# Mutating a minibinder against MraZ

The target is the transcriptional regulator MraZ from Algimonas.

Target sequence: MFLSTSTNTIDAKGRTSVPSAFRDTVGDDAAIFVWPSMRGEFLEGGGKALMESIQCEIFDRVSDGSLSPEQAEAQQVMLLGEARRLGYDKTGRFVLPEAFRDHAALTDAATFVGLGNRFQIWNPAAHENRKAEMRERVKNTPLVMGIVRPS

Starting binder sequence: GKKKKNLVPVPFFAEMPDGTMRMVVDIRFDKRTKKLSGKARDKEFHLKNPRIKRDLKRFLKRVLKRQGLSDKQIEKEIKKVIKQLKQ

This is the structural model for those sequences.
Amino acid sequence: MFLSTSTNTIDAKGRTSVPSAFRDTVGDDAAIFVWPSMRGEFLEGGGKALMESIQCEIFDRVSDGSLSPEQAEAQQVMLLGEARRLGYDKTGRFVLPEAFRDHAALTDAATFVGLGNRFQIWNPAAHENRKAEMRERVKNTPLVMGIVRPS
Amino acid sequence: GKKKKNLVPVPFFAEMPDGTMRMVVDIRFDKRTKKLSGKARDKEFHLKNPRIKRDLKRFLKRVLKRQGLSDKQIEKEIKKVIKQLKQ
């Protein structure tokens, strides 16, 4: 599980670090898969297992008719076709491509946000603004914790 | 109809040496017969790379298992489609 939020610096060559908690989740593959979000100015990512699950999910949804072949192709191009495998060293260092840094408006720091089976990479100031917005949405929505079947 | 409404594309993006992901094969699954068929997407023959071949086989196993095929059926279909991709 990719959990917690942490902010790491980005150096002049575009190098930053994958948080140690995320590296524990990735394990021996020592790589993350990252793509520019279609939903905003942030990056989305995960491990190899996530990439494989996305492909399976697209196939399942076309098979059951909830996604047209044309819609599936668009998702494949914009998600899988834009994804990059980014290997990191034993201290978690990797180069974040310039196109990705541009998409997420990253300069000298990046905020890594764990979301369970996936994570996001944000401009730190933009993430703070996002948190205020999300806090307001949760205020008006039943909490997911009630979905855990205790009874 | 005569149309093949049961043919569903099976997406597979291969991991390239430079870290990019590319679609290198065109594979279909027939929902009625539970059979795979496939064709290399262009003249570049990517199945020379044993890593891409291994990743493709692993992915197809997952797809077919989720469709309810037995292990024996899965191995048969994967062997068949790999042969088709080499043509």
């Amino acid at each position: 599980m990719f959990l917690s939020t942490s902010t790491n610096t980005i150096d002049a060559k575009g190098r930053t670090s994958v948080p140690s908690a995320f590296r524990d989740t990735v394990g021996d593959d020592a790589a993350i898969f990252v793509w520019p979000s279609m939903r905003g100015e942030f990056l989305e990512g995960g491990g190899k297992a996530l990439m494989e699950s996305i492909q399976c999910e697209i196939f399942d949804r076309v098979s059951d008719g909830s996604l047209s072949p044309e819609q599936a192709e668009a998702q494949q191009v914009m998600l899988l076709g834009e994804a990059r495998r980014l290997g990191y060293d034993k201290t978690g260092r990797f180069v974040l491509p310039e196109a990705f840094r541009d998409h997420a408006a990253l300069t000298d720091a990046a905020t890594f946000v764990g979301l369970g089976n996936r994570f996001q990479i944000w401009n730190p100031a933009a993430h703070e603004n996002r948190k205020a917005e999300m806090r307001e949405r949760v205020k008006n929505t039943p909490l997911v914790m009630g979905i855990v079947r205790p009874s | 109809g005569k149309k093949k409404k049961n043919l569903v594309p099976v997406p597979f993006f291969a991991e390239m040496p430079d870290g990019t992901m590319r679609m290198v094969v065109d594979i279909r699954f027939d929902k009625r017969t539970k059979k795979l068929s496939g064709k290399a997407r262009d003249k570049e023959f990517h199945l020379k790379n044993p890593r891409i071949k291994r990743d493709l086989k692993r992915f197809l196993k997952r797809v077919l298992k989720r469709q309810g095929l037995s292990d024996k059926q899965i191995e048969k279909e994967i062997k068949k489609v790999i042969k088709q991709l080499k043509q």

All structures and binding effects here are model predictions, and experiments might show something different.

## Design 1: glutamate 15 to phenylalanine, phenylalanine 29 to leucine, arginine 58 to lysine

These mutations are predicted to be tolerated, without a gain. On the binder's first strand, position 15 trades salt bridges with target Lys48 and Arg85 for packing against target Phe33, Lys48, Met51 and Glu52, perhaps an even exchange. Binder Leu29, on the second strand, still meets target Phe59, and Lys58, in the helix, keeps the salt bridge to target Glu52. The starting sequence remains the best design so far.

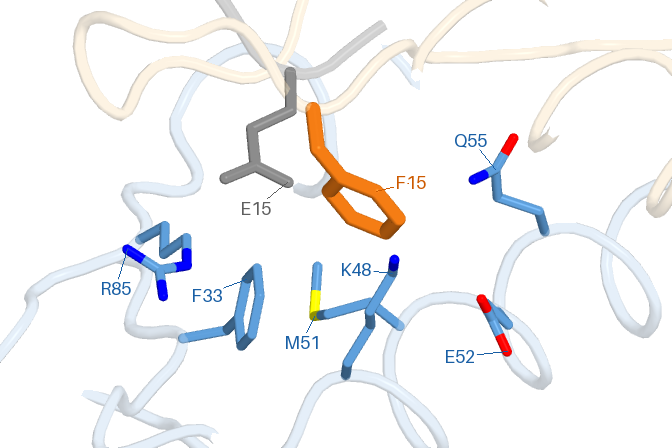
Glutamate 15 to phenylalanine near target Phe33, Lys48, Met51, Glu52 and Arg85, with the old side chain gray, the new one orange and target residues blue. Throughout, dashed lines are the polar contacts of just the one model drawn; the description keeps to bonds found in a majority of the models.

## Design 2: phenylalanine 12 to histidine, phenylalanine 13 to methionine, glutamate 15 to glutamine

The modelled interface holds steady, and these first-strand mutations are not kept. Binder His12 hydrogen-bonds to target Gln55, which phenylalanine only grazed. Met13 retains the backbone hydrogen bond to Gln55 and packing on target Leu80 and Gly81, but leaves Gln76. Neutral Gln15 gives up both salt bridges and rests on target Phe33 and Arg85.

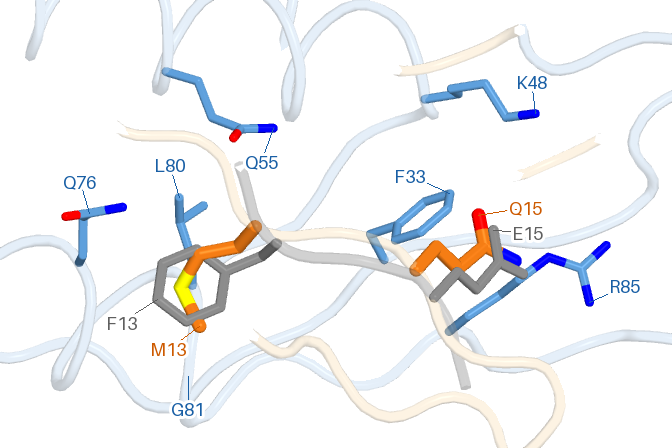
Phenylalanine 13 to methionine and glutamate 15 to glutamine, with target Phe33, Gln55, Gln76, Leu80 and Arg85.

## Design 3: glutamine 67 to phenylalanine

This mutation is computed to be unfavorable. Binder Gln67, in the helix, lies against target Phe59. A second ring might seem a natural partner, yet the variant has no reliable placement on the target, possibly because the rigid group crowds this spot.

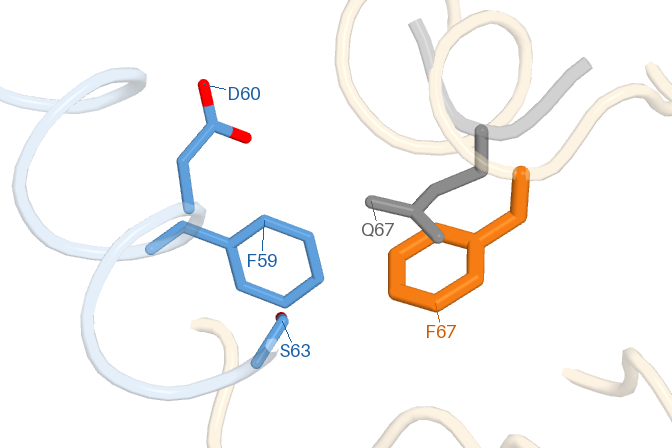
Glutamine 67 to phenylalanine, with target Phe59, Asp60 and Ser63.

## Design 4: phenylalanine 12 to isoleucine

The modelled interface deteriorates, and the binding arrangement becomes uncertain. Binder Phe12 only brushes target Gln55, so its contacts do not explain the loss. Since histidine was accepted alongside other mutations, a flat ring may suit this position better than a branched chain.

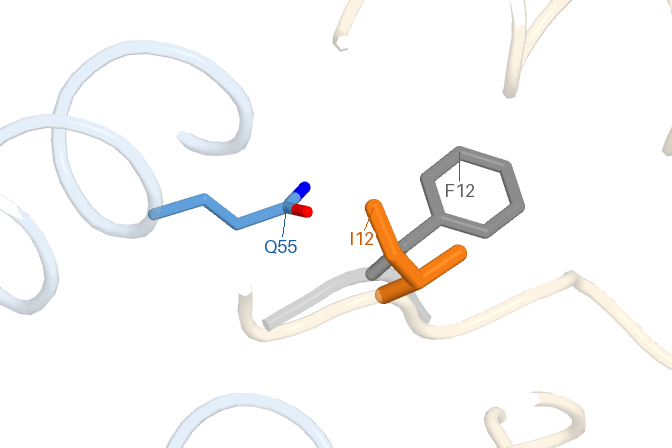
Phenylalanine 12 to isoleucine beside target Gln55.

## Design 5: glycine 19 to alanine, arginine 58 to tryptophan, arginine 62 to glutamate

The combination is predicted to be tolerated, but is not adopted. Binder Ala19, on the second strand, preserves the backbone-to-backbone hydrogen bond with target Arg85. In the helix, Trp58 packs against target Glu52, while Glu62 loses the hydrogen bond to target Ser53 and hardly reaches Cys56. Both salt bridges to Glu52 disappear, suggesting that they are replaceable.

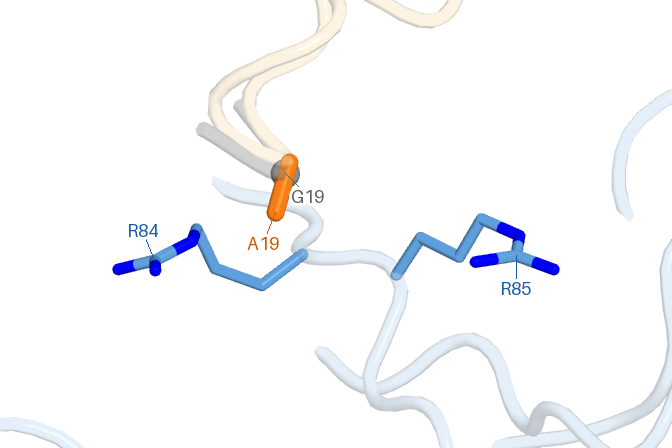
Glycine 19 to alanine, with target Arg84 and Arg85.

## Design 6: arginine 62 to lysine

The modelled interface is essentially unchanged, so arginine stays. Binder Lys62 still pairs with target Glu52 and packs on Cys56. The lost hydrogen bond to target Ser53 apparently matters little.

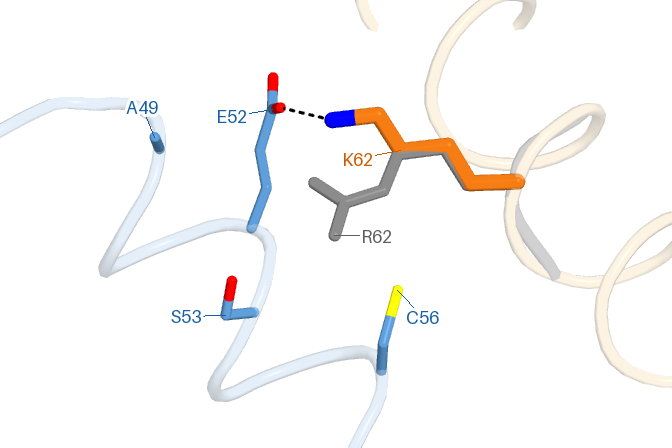
Arginine 62 to lysine, with target Glu52, Ser53 and Cys56.

## Design 7: phenylalanine 13 to histidine

This mutation is predicted to be tolerated, with no advantage that would carry it forward. Binder His13 keeps the backbone bond to target Gln55 and packs on Gln76 and Leu80, though the smaller ring misses Gly81. Some polarity seems acceptable here.

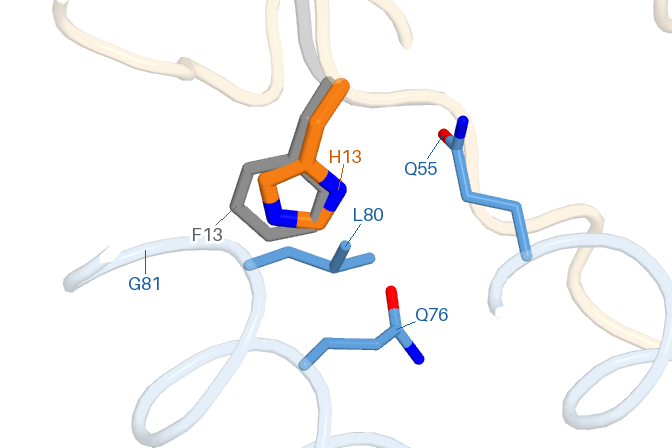
Phenylalanine 13 to histidine, with target Gln55, Gln76, Leu80 and Gly81.

## Design 8: proline 11 to lysine, phenylalanine 12 to leucine, phenylalanine 59 to asparagine

Together these are predicted to be severely damaging, leaving no credible docking arrangement. Binder Pro11, on the first strand, had packed on target Phe59 and Gln76, and the binder's own Phe59, in the helix, had covered target Gln55 and Cys56. Replacing both with polar residues plausibly removes nonpolar packing, but position 12 also loses its ring, so blame cannot be assigned.

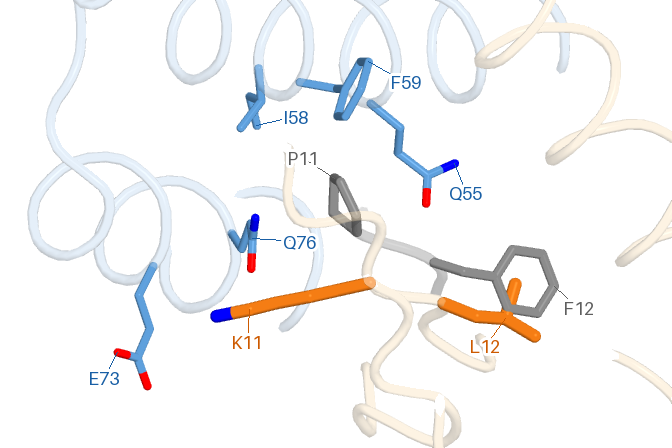
Proline 11 to lysine and phenylalanine 12 to leucine, laid onto the earlier design's pose near target Gln55, Phe59 and Gln76.

## Design 9: phenylalanine 13 to isoleucine, glutamate 15 to glutamine, phenylalanine 29 to leucine

The modelled interface neither improves nor deteriorates, and the set is dropped. Binder Ile13 keeps the backbone bond to target Gln55 but packs only on Leu80. Gln15 again meets target Phe33 and Arg85, and Leu29 meets target Phe59. New contacts, from binder Pro9 to target Val62 and Pro69 and from binder Met23 to target Gln76, may compensate.

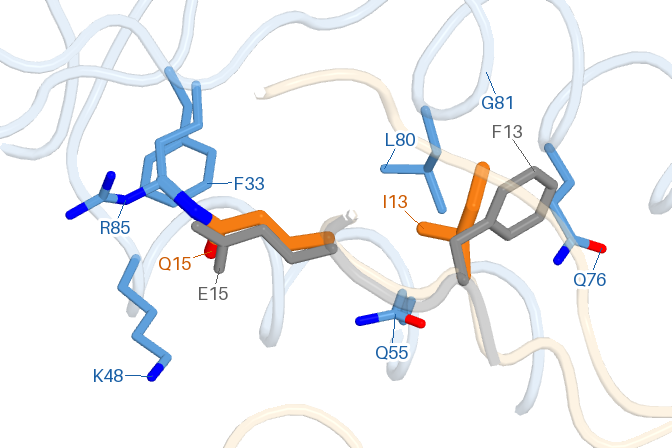
Phenylalanine 13 to isoleucine and glutamate 15 to glutamine, with target Phe33, Gln55, Leu80 and Arg85.

## Design 10: aspartate 55 to threonine, arginine 58 to asparagine, phenylalanine 59 to tyrosine

These helix mutations are computed to be unfavorable, and no dependable pose emerges. They remove the charges that paired binder Asp55 with target Lys48 and binder Arg58 with target Glu52, and add a hydroxyl to the ring covering target Gln55 and Cys56. Arg58 was replaceable earlier, which casts some suspicion on the other two mutations.

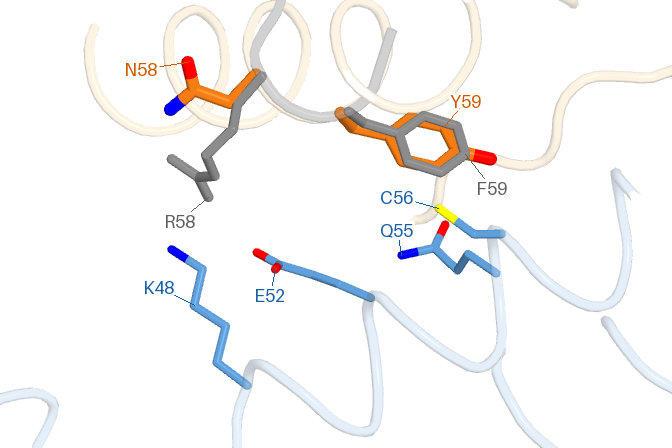
Phenylalanine 59 to tyrosine and arginine 58 to asparagine, with target Lys48, Glu52, Gln55 and Cys56.

## Design 11: proline 9 to aspartate, proline 11 to alanine, phenylalanine 13 to tyrosine

The modelled interface deteriorates, with the binder's position left unresolved. Binder Pro9 lay at the fringe of target Phe59 and Val62, and Pro11 against target Phe59 and Gln76. Losing both prolines may loosen the strand, and aspartate brings charge to a nonpolar patch. The effect of Tyr13 cannot be separated.

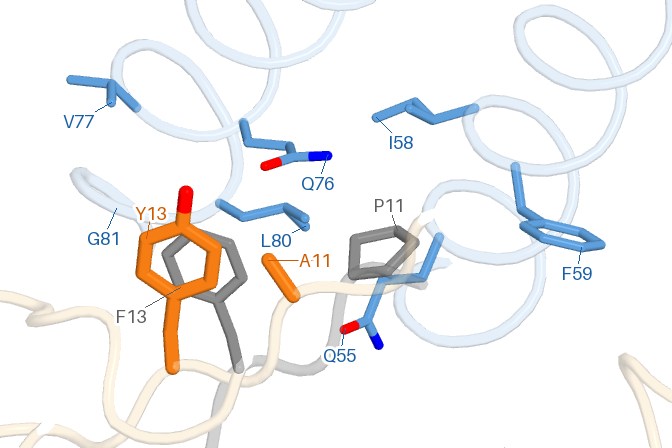
Phenylalanine 13 to tyrosine and proline 11 to alanine, laid onto the earlier design's pose near target Gln55, Phe59, Gln76 and Leu80.

## Design 12: phenylalanine 59 to tryptophan

This mutation is predicted to be damaging. Binder Phe59 fits against target Gln55 and Cys56, whereas the tryptophan variant finds no convincing placement. Every design replacing this residue has fared worse, suggesting a site matched to phenylalanine's size and character, although only this one tests it alone.

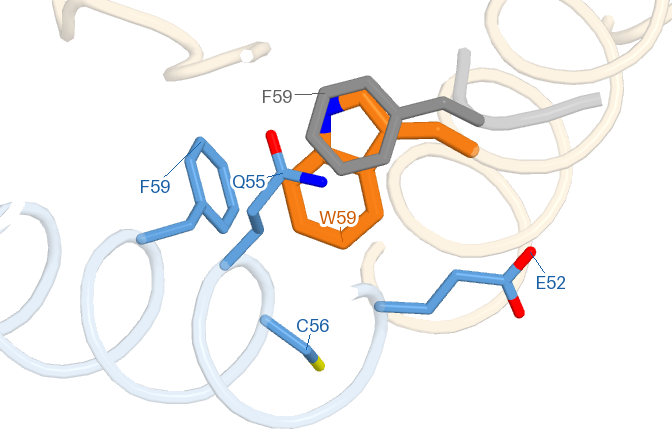
Phenylalanine 59 to tryptophan, with target Glu52, Gln55, Cys56 and Phe59.

## Design 13: valine 63 to lysine

The modelled interface deteriorates sharply, and no trustworthy pose remains. Binder Val63 reaches from the helix to target Phe59. Lysine probably forces a charge into nonpolar packing, where shedding its water is costly.

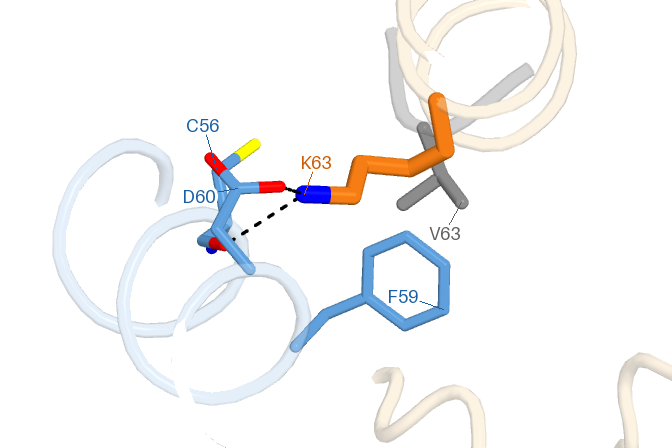
Valine 63 to lysine, with target Cys56, Phe59 and Asp60.

## Design 14: phenylalanine 13 to tryptophan

This mutation is computed to be strongly favorable, giving a new best design so far. Binder Trp13 keeps the backbone bond to target Gln55 and the packing on Gln76, Leu80 and Gly81, and adds a hydrogen bond to Gln76. The indole offers a broad surface and a hydrogen-bond donor together, which may explain why it gains where smaller histidine did not. The gain comes despite binder Met21 leaving target Ala83 and binder Arg62 losing its salt bridge to target Glu52.

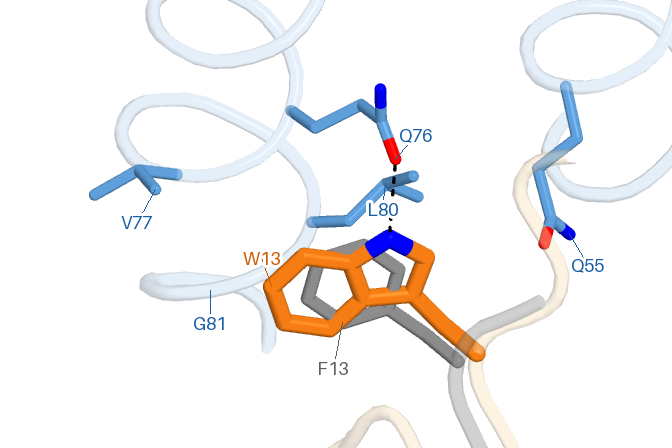
Phenylalanine 13 to tryptophan, with target Gln55, Gln76, Val77, Leu80 and Gly81.

## Design 15: glutamate 15 to leucine, valine 63 to isoleucine, glutamine 87 to asparagine

Added to Trp13, these mutations are predicted to be advantageous, and all enter the best design so far. Binder Leu15 gives up the salt bridges to target Lys48 and Arg85 and packs on Phe33 and Arg85. The longer Ile63 reaches target Cys56 as well as Phe59. Terminal residue 87 makes no lasting contact in either form.

Binder Pro11 also gains a backbone hydrogen bond to target Gln76 while leaving Ile58 and Phe59, and binder Pro9 and Val10 gain contacts with target Pro69 and Val62, respectively. Better nonpolar fit is a plausible cause, but no mutation is isolated.

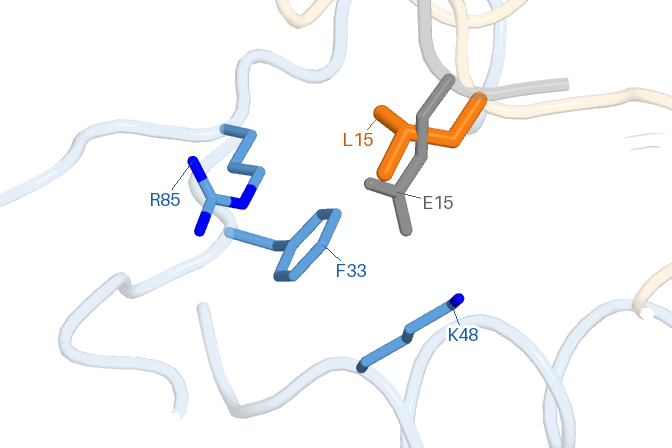
Glutamate 15 to leucine, with target Phe33, Lys48 and Arg85.

## Design 16: proline 11 to alanine, lysine 31 to proline, arginine 66 to lysine

This set is predicted to be highly damaging, with no well-defined complex. Binder Pro11 had held target Gln76, the loop residue Lys31 had hydrogen-bonded to the backbone of target Ser63, and Arg66 in the helix had paired with target Asp60. Removing one proline and introducing another could disturb the backbone, though any of the three mutations might be responsible.

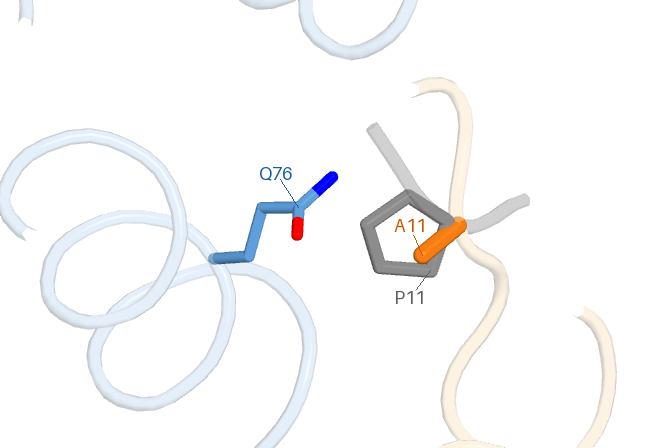
Proline 11 to alanine, laid onto the earlier design's pose beside target Gln76.

## Design 17: methionine 21 to phenylalanine, phenylalanine 45 to methionine, lysine 61 to threonine

The combination is computed to be unfavorable. On the binder's second strand, position 21 moves from target Leu80 to Phe33, Met51 and Ala83. Meanwhile, the first strand loses its Val8 contact with target Ser63, its Val10 contact with Val62 and its Pro11 hydrogen bond to Gln76. The ring may shift the binder, or positions 45 and 61, which have no consistent target contact, may act through the fold.

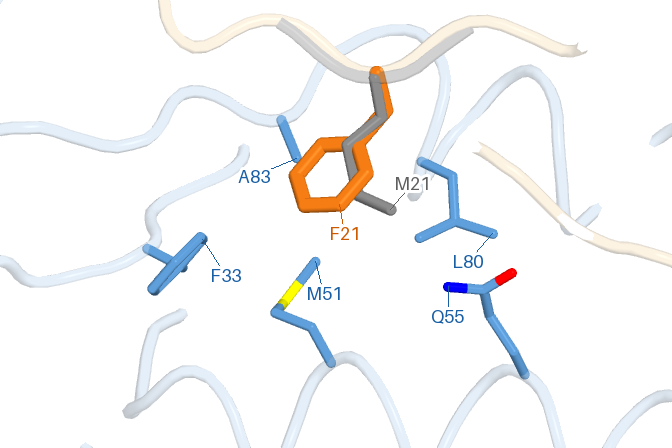
Methionine 21 to phenylalanine, with target Phe33, Met51, Leu80 and Ala83.

## Design 18: phenylalanine 12 to glutamate

The modelled interface deteriorates markedly. In the best design so far, binder Phe12 packs on target Gln55, which glutamate scarcely reaches. Binder Pro11 returns to target Ile58 and Phe59 and loses its hydrogen bond to Gln76, while binder Pro9 and Val10 leave target Pro69 and Val62. As with isoleucine, the result suggests that a ring here helps seat the strand.

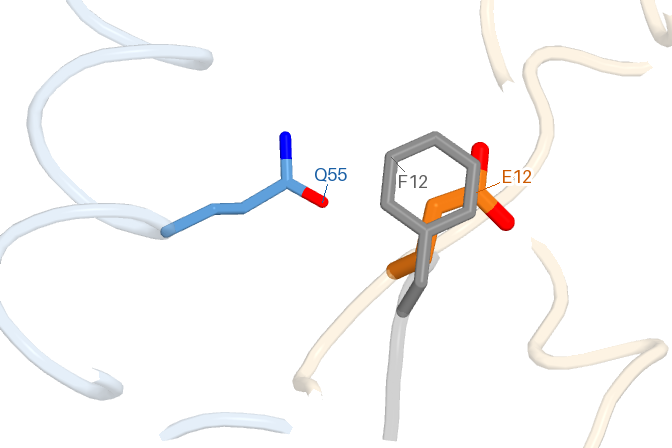
Phenylalanine 12 to glutamate beside target Gln55.

## What MraZ wants from a binder

The overall best is design 15, carrying Trp13, Leu15, Ile63 and Asn87. Its modelled interface is confident and greatly improved over the start.

Final binder sequence: GKKKKNLVPVPFWALMPDGTMRMVVDIRFDKRTKKLSGKARDKEFHLKNPRIKRDLKRFLKRILKRQGLSDKQIEKEIKKVIKQLKN

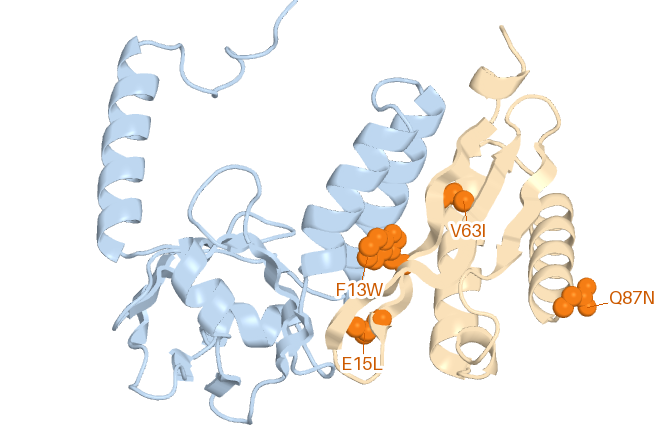
The final complex, with the target pale blue, the binder pale orange and side chains that differ from the start as orange spheres.

The predictions favor a binder that lays a strand and a helix against the target's helical surface. The clearest preference is tryptophan at binder position 13, covering target Gln76, Val77, Leu80 and Gly81 and hydrogen-bonding to Gln76. Backbone hydrogen bonds from binder positions 11, 13 and 19 reach target Gln76, Gln55 and Arg85, respectively. A ring at binder position 12 and proline at 11 appear worth keeping, although the proline was only changed in combinations.

Around target Cys56 and Phe59, the predictions favor closely fitting nonpolar side chains: phenylalanine at binder position 59 and valine or isoleucine at 63, with binder Val8, Val10 and Phe29 also meeting target Phe59. Leucine suits binder position 15, whose salt bridges seem dispensable, as do those from binder positions 58 and 62. The predictions disfavor charge at binder positions 12 (glutamate) and 63 (lysine), isoleucine at 12, and extra aromatic bulk at 59 or 67.